# Reading a Binder Interface on a DUF6415 Family Protein

The target is a DUF6415 family natural product biosynthesis protein from Streptomyces. Its binding site poses a mixed chemical problem. Greasy residues (L8, L9, V47, A50, P54, I55) sit beside a cluster of arginines (R40, R44, R46, R81, R87). A binder must cover the first group with nonpolar side chains and answer the second with negative charge or hydrogen bonds. The binder here is a 94-residue minibinder that uses three helices and the loops between them.

Every structure below is a computed model, and every gain, loss or tie is a computational estimate, not a measurement.

Target sequence: MSQQPDFLLDLDAMRRTVAEALRERNCDGHPRPTLTTLGRLLPRLRVHAAALLPIIEGRLQEMSADDPRRGEIGLEVKRARGAQDVRLTNDFPRDIASMRHLARLVSTLIDITADGRQPLGRGDAIGPDHPAPRASP

Starting binder sequence: SKSLSEEERIIAASIVASALGFNKEEAREAVEEFVEEYSDKIAVFVAKNLVNQLEKKGKKEKLTVYLDEDGKNRKEITLEEAKKILEEMEKKLQ

Backbone model:
Amino acid sequence: MSQQPDFLLDLDAMRRTVAEALRERNCDGHPRPTLTTLGRLLPRLRVHAAALLPIIEGRLQEMSADDPRRGEIGLEVKRARGAQDVRLTNDFPRDIASMRHLARLVSTLIDITADGRQPLGRGDAIGPDHPAPRASP
Amino acid sequence: SKSLSEEERIIAASIVASALGFNKEEAREAVEEFVEEYSDKIAVFVAKNLVNQLEKKGKKEKLTVYLDEDGKNRKEITLEEAKKILEEMEKKLQ
Repeated sequence: MSQQPDFLLDLDAMRRTVAEALRERNCDGHPRPTLTTLGRLLPRLRVHAAALLPIIEGRLQEMSADDPRRGEIGLEVKRARGAQDVRLTNDFPRDIASMRHLARLVSTLIDITADGRQPLGRGDAIGPDHPAPRASP
Repeated sequence: SKSLSEEERIIAASIVASALGFNKEEAREAVEEFVEEYSDKIAVFVAKNLVNQLEKKGKKEKLTVYLDEDGKNRKEITLEEAKKILEEMEKKLQ
């Protein structure tokens, strides 16, 4: 029996990192308070992506060929791998935008991981937009 | 059951940071995150996957690993040495 690493991840902790990164998006163009905030959050997001991606890729290999989400999950994996190598440039607007972009991708990876872990999870179909959180169906 | 020592956790986390190409400041933050937030099994799993990916790409670069959380003690290891260390950690955790 191989390990089930997706059950060992603290997805709530990862969501807190994502939420913190996206709250900084609400500062309408204003500089972030310090480079320290970006220096703390961006590496954490890259680490979260590095933890989630092999789990999701392993699941893609096991998914039924007729699962309608297979193609969409594959695209999200590709996008996240493309963004994973983002680096700080000390251009605050660019670095904030890069952090927010990665945070949104990581949020999607968390949702994919959580949905595949729990049959009663809150996963709606994974689409271009992040599913509406906790909208009552 | 079995767990990694603090030094082993730092080594596994620093392998992840080095494999991701983090600079010194990014690596320190990533090591702190892994030591505090991730289980030992996850840290080893992620590190093994990243090392394997580097090998499949034909990379021969050495990884810089930390022996303490502050990053004051560093060592360079090859990808093959990293795999060996991670396999020993994985066996310990079984």

Each variant is compared with the parent, meaning the best design so far. Try to guess each result before reading it.

## Helix 2, the end of helix 1, and the loop at 38 and 39

Variant 1. Determine whether predicted binding rises after E29A and S39L, made together. In the parent, E29 on helix 2 lies against the target's R40 and P43, while S39 in the following loop only grazes L8.

Result: No, it is predicted to fall, and the parent stays. A29 has no steady contact, and L39 touches L8 no better than serine did. A likely reason is the loss of a negative side chain beside arginines, though the two changes are not separated.

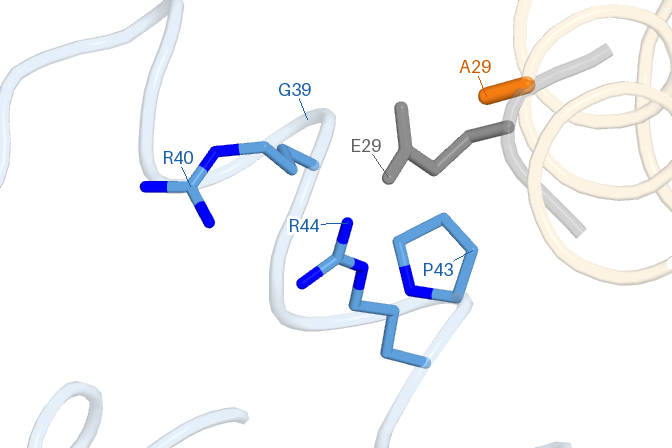
Close-up of E29A near the target's G39, R40, P43 and R44, with the old side chain gray, the new one orange and the target blue. The close-ups each come from a single predicted structure, whose polar contacts are dashed; the description keeps to bonds found in a majority of the models.

Variant 2. After L20S and S39I, does predicted binding go down? L20, at the end of helix 1, packs against V47 and A50, and its backbone hydrogen-bonds to R46.

Result: Yes, and by a large margin in the prediction; the parent stays. S20 keeps the backbone bond but loses V47 and A50. I39 does gain contact with L8, yet the whole pose shifts, and F22 lets go of R46 and V47. Serine is probably too small and polar to replace leucine here, although S39I may contribute.

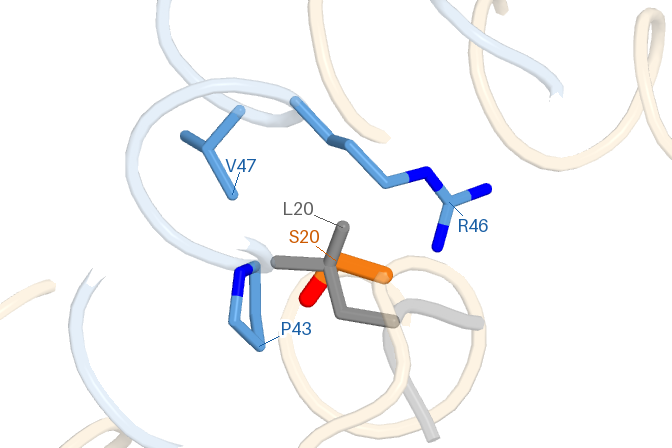
Close-up of L20S near P43, R46 and V47, with the old binder laid onto the new pose.

Variant 3. Does Y38F leave predicted binding intact? Y38, in the loop after helix 2, packs on M14, V47, H48 and A51 and hydrogen-bonds to H48.

Result: Yes, it is predicted to be essentially untouched, and the parent stays. F38 still packs on M14 and V47 but loses the hydrogen bond. The aromatic ring may matter more here than the hydroxyl.

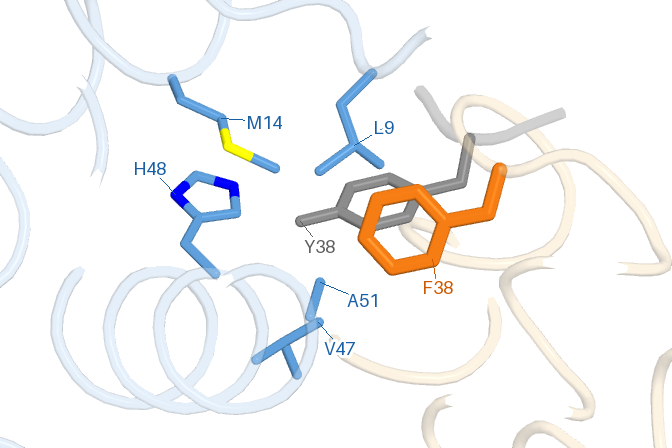
Close-up of Y38F near L9, M14, V47, H48 and A51.

Variant 4. What is F34Y likely to do to binding? F34, on helix 2, packs on V47.

Result: Likely diminish it, by the prediction, so the parent stays. Y34 still reaches V47, but F22 loses its own hold on that residue, and E29 and Y38 each lose a contact. The added hydroxyl probably suits a nonpolar neighbor poorly.

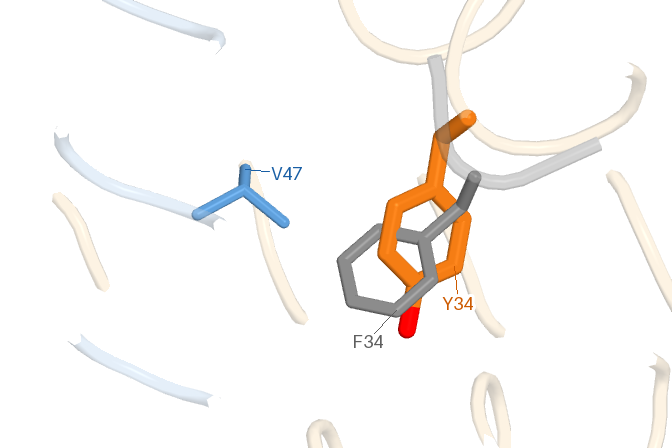
Close-up of F34Y near V47.

Variant 5. Determine whether predicted binding rises after L20N, this time with no second change. L20 still offers its packing on V47 and A50 and its backbone bond to R46.

Result: No, it is predicted to fall steeply, and the parent stays. The model gives no trustworthy placement for N20, so its contacts cannot be read. The likely problem is a polar amide where a greasy side chain had been.

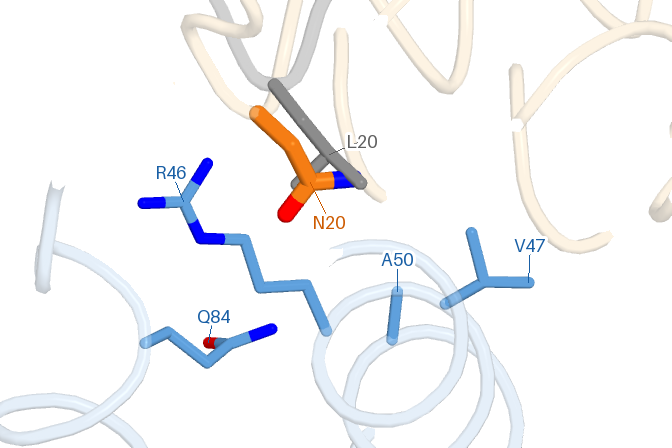
Close-up of L20N near R46, V47, A50 and Q84.

## Helix 1 and the far end of helix 2

Variant 6. After R9K, does predicted binding go down? R9, on helix 1, has no steady contact with the target.

Result: No, it is predicted to go up, and the R9K design becomes the parent. K9 touches nothing on the target either, and E33 even loses its salt bridge with R44. The charge is unchanged, and the contacts do not explain the gain.

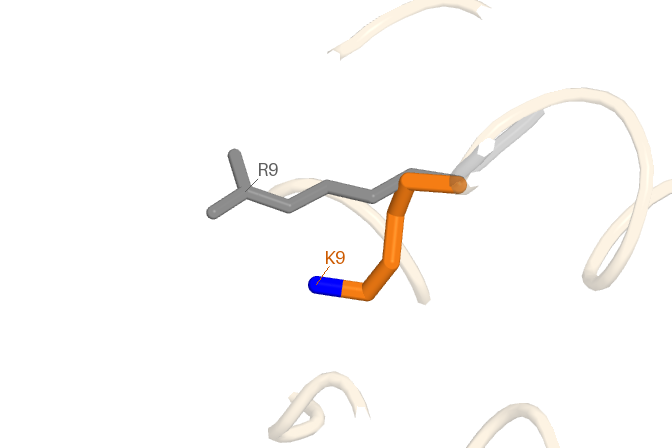
Close-up of R9K, with no target residue close enough to be drawn.

Variant 7. Does Y38E leave predicted binding intact? In this parent, Y38 packs on M14, V47 and H48 and hydrogen-bonds to H48.

Result: No, it is predicted to impair binding severely, and the parent stays. E38 has no steady contact. E33 regains a salt bridge with R44, but E29 loses one. Glutamate has no ring and brings a charge to a partly greasy spot, which probably explains why it fares so differently from phenylalanine.

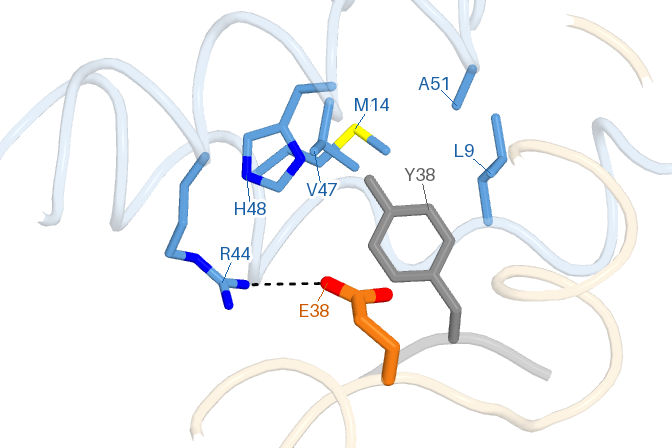
Close-up of Y38E near L9, M14, R44, V47, H48 and A51.

Variant 8. What is E37A likely to do to binding? E37, near the end of helix 2, only brushes A13 in this parent.

Result: Likely diminish it, according to the prediction; the parent stays. A37 makes no steady contact, while E33 gains a salt bridge with R44. So little is lost, and something gained, that the contacts do not account for the drop.

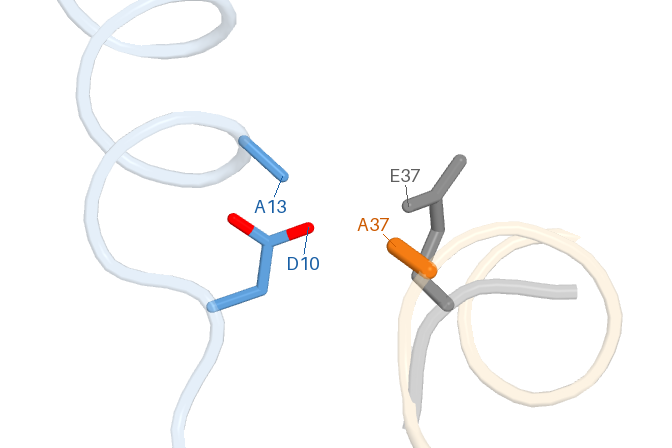
Close-up of E37A near D10 and A13.

## Helix 3 and the loop at 21 and 22

Variant 9. Determine whether predicted binding rises after K41T and F45L. Both residues are on helix 3: K41 packs on L8, and F45 on P5, P54 and I55.

Result: No, it is predicted to fall, and the parent stays. T41 keeps L8, while L45 keeps P5 and P54 but loses I55. New polar contacts, N49 with R81 and K57 with D85, do not rescue it. Leucine is smaller than phenylalanine and probably covers less of this patch, though K41T may share the blame.

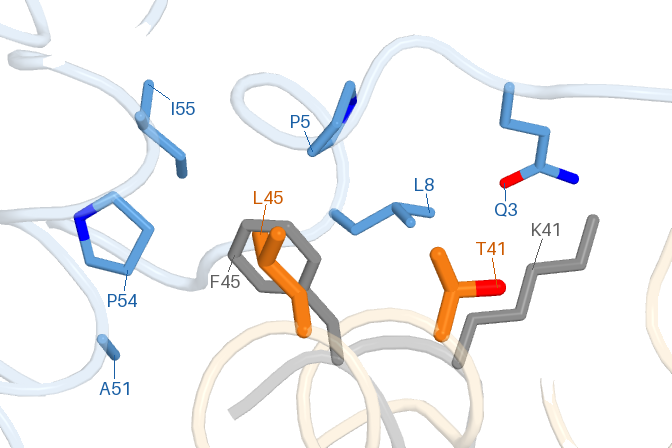
Close-up of F45L and K41T near Q3, P5, L8, A51, P54 and I55.

Variant 10. After F22M and I42L, does predicted binding go down? F22, in the loop after helix 1, packs on P43, R46 and V47; I42, on helix 3, packs on P5, L8 and L9.

Result: No, it is predicted to go up, and this double change becomes the parent. M22 keeps only P43, and L42 now packs on F7 and L9. Meanwhile E32 and E33 both form salt bridges with R44. That extra charge pairing may help, but the gain cannot be assigned to either change.

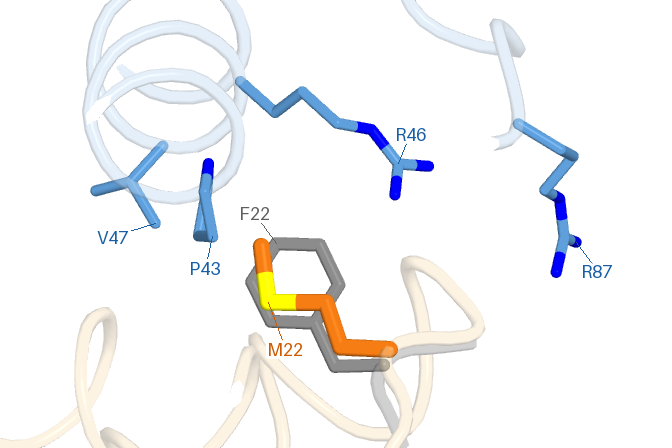
Close-up of F22M near P43, R46, V47 and R87.

Variant 11. Does G21E leave predicted binding intact? The backbone of G21, next to M22, hydrogen-bonds to R87.

Result: Yes, it is predicted to be about level, and the parent stays. The backbone bond disappears, E21 finds no steady contact, and E33 loses its hydrogen bond to H48. Why these losses cost nothing is not clear from the contacts.

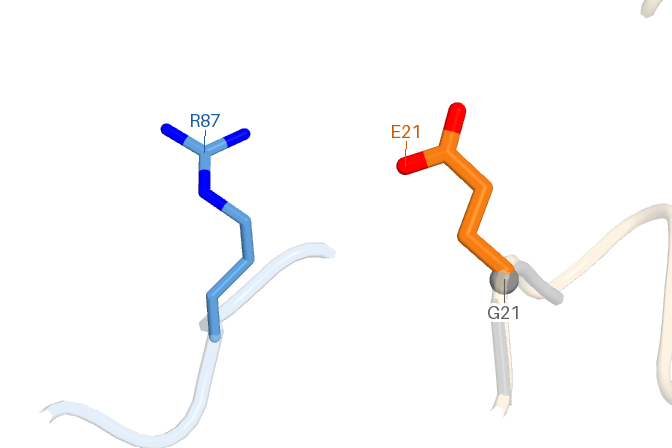
Close-up of G21E near R87.

## Charge on helix 2, and both loops again

Variant 12. What is E29K with Y38F likely to do to binding? In this parent, E29 packs on R40 and P43 and forms a salt bridge with R44. Y38 packs on V47, H48 and A51 and hydrogen-bonds to H48.

Result: Likely diminish it greatly, in the prediction, so the parent stays. K29 merely grazes G39, F38 keeps V47 and H48, and E32 loses its salt bridge with R44. A positive charge among arginines is the probable culprit, since Y38F alone was level on an earlier parent.

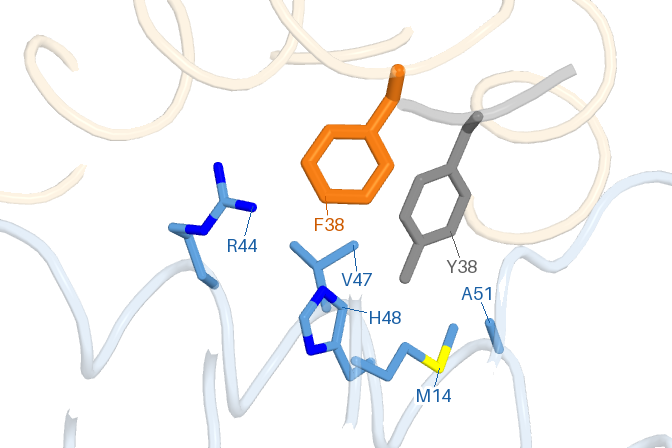
Close-up of Y38F near M14, R44, V47, H48 and A51.

Variant 13. Determine whether predicted binding rises after M22F and S39H. M22 packs on P43, and S39 barely meets F7 and L8. The first change restores the starting residue.

Result: No, it is predicted to fall, and the parent stays. F22 recovers R46 and V47, and H39 packs on L8, but E32 loses its salt bridge with R44. More contact at the changed positions may not repay charge pairing lost nearby; the two changes remain unseparated.

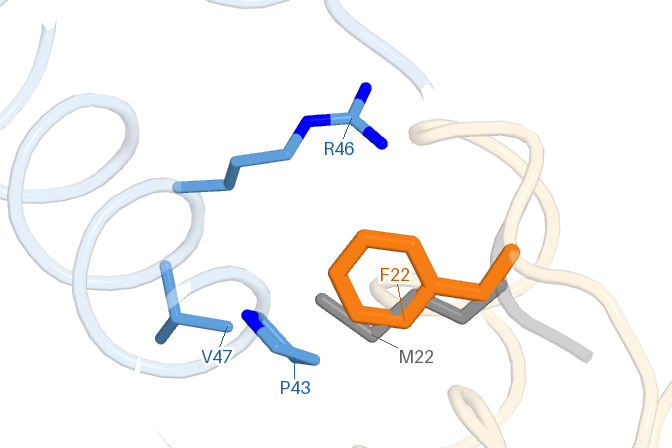
Close-up of M22F near P43, R46 and V47.

Variant 14. After L20F, does predicted binding go down? L20 now packs on R46, V47 and A50, with its backbone bond to R46 in place.

Result: Yes, it is predicted to drop sharply, and the parent stays. F20 packs on R46, A50 and Q84 but loses V47 and the backbone bond. G21's backbone bond to R87 goes too. The ring is probably too bulky for leucine's place.

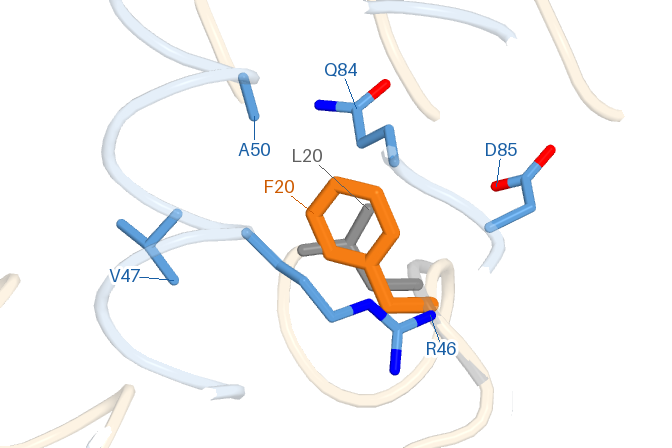
Close-up of L20F near R46, V47, A50, Q84 and D85.

## The greasy face of helix 2, its acidic side, and helix 3

Variant 15. Does F34I leave predicted binding intact? F34 packs on V47.

Result: Yes, and it is predicted to improve it, so F34I joins the parent. I34 still packs on V47, while Y38 regains M14 and its side chain hydrogen-bonds to the backbone of V47. A smaller, fully nonpolar side chain seems to suit this spot.

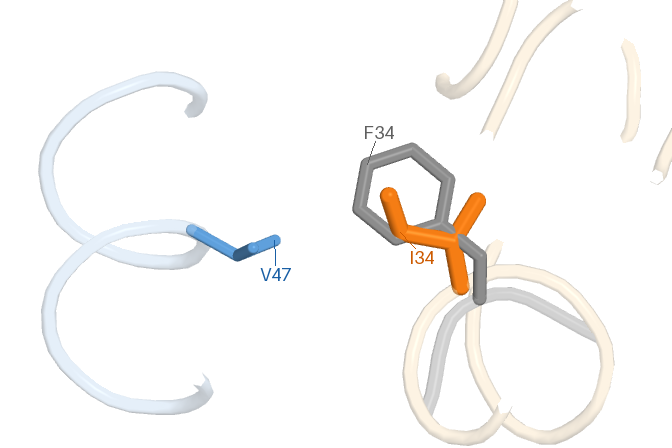
Close-up of F34I near V47.

Variant 16. What is E32W likely to do to binding? E32 forms a salt bridge with R44.

Result: Likely nothing, by the prediction, and the parent stays. W32 has no steady contact. E29 and E33 still pair with R44, which may be why losing one acid is tolerated.

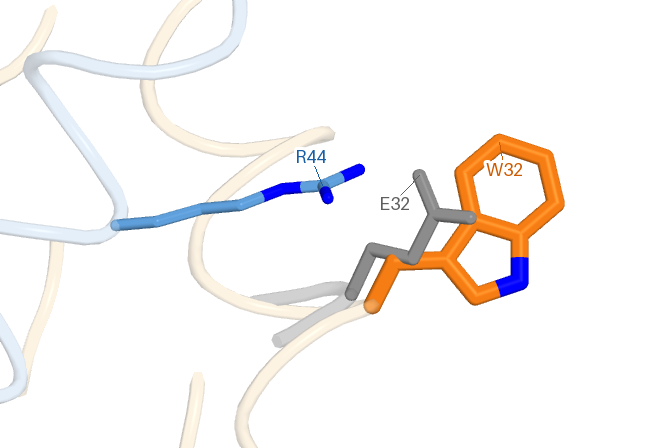
Close-up of E32W near R44.

Variant 17. Determine whether predicted binding rises after I34K and F45A. I34 packs on V47, and F45 on P5, F7, P54 and I55.

Result: No, it is predicted to fall far, and the parent stays. Neither new residue can be placed with confidence. A charge facing V47 and a lost ring on helix 3 are both plausible causes, and this variant cannot separate them.

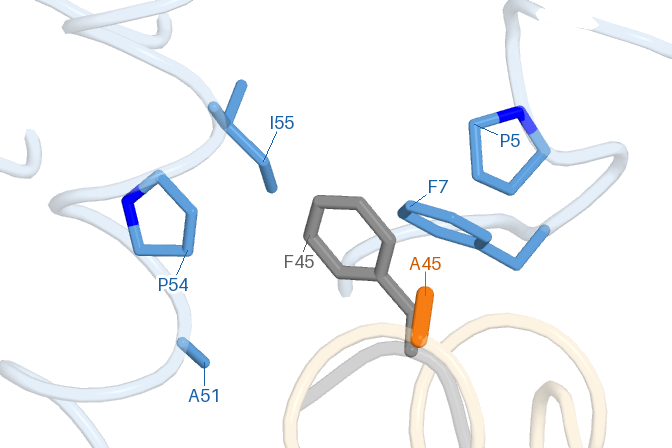
Close-up of F45A near P5, F7, A51, P54 and I55, with the variant laid onto the earlier design's pose.

## The final design and what this target wants

The best design overall is the parent left standing after variant 17. It carries R9K, F22M, I42L and F34I, and is predicted to bind far better than the start.

Final binder sequence: SKSLSEEEKIIAASIVASALGMNKEEAREAVEEIVEEYSDKLAVFVAKNLVNQLEKKGKKEKLTVYLDEDGKNRKEITLEEAKKILEEMEKKLQ

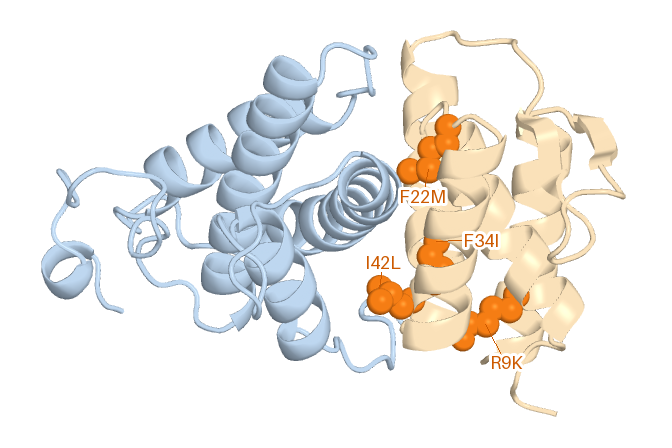
The whole final complex, with the target pale blue, the binder pale orange and the side chains that differ from the start shown as orange spheres.

The predictions favor leucine at position 20, against V47 and A50: asparagine and phenylalanine each fare far worse alone, as does serine alongside a second change. Position 34, facing V47, favors a nonpolar side chain, with isoleucine ahead of phenylalanine and tyrosine behind both. Position 38 favors an aromatic ring, with or without its hydroxyl, and not a glutamate.

On helix 3, keeping phenylalanine at 45 against P5, P54 and I55 looks wise, though both of its replacements came with another change. Methionine at 22 and leucine at 42 are favored only as a pair.

Toward the arginines, the predictions favor keeping acid at 29 and avoiding lysine there, again with some doubt because each test was a double change. E32 appears dispensable while its neighbors hold R44. E37 is worth keeping, and R9K worth adopting, for reasons the contacts do not show. Changes at S39 appeared only in variants that did worse, always with a partner, so the serine is a cautious default.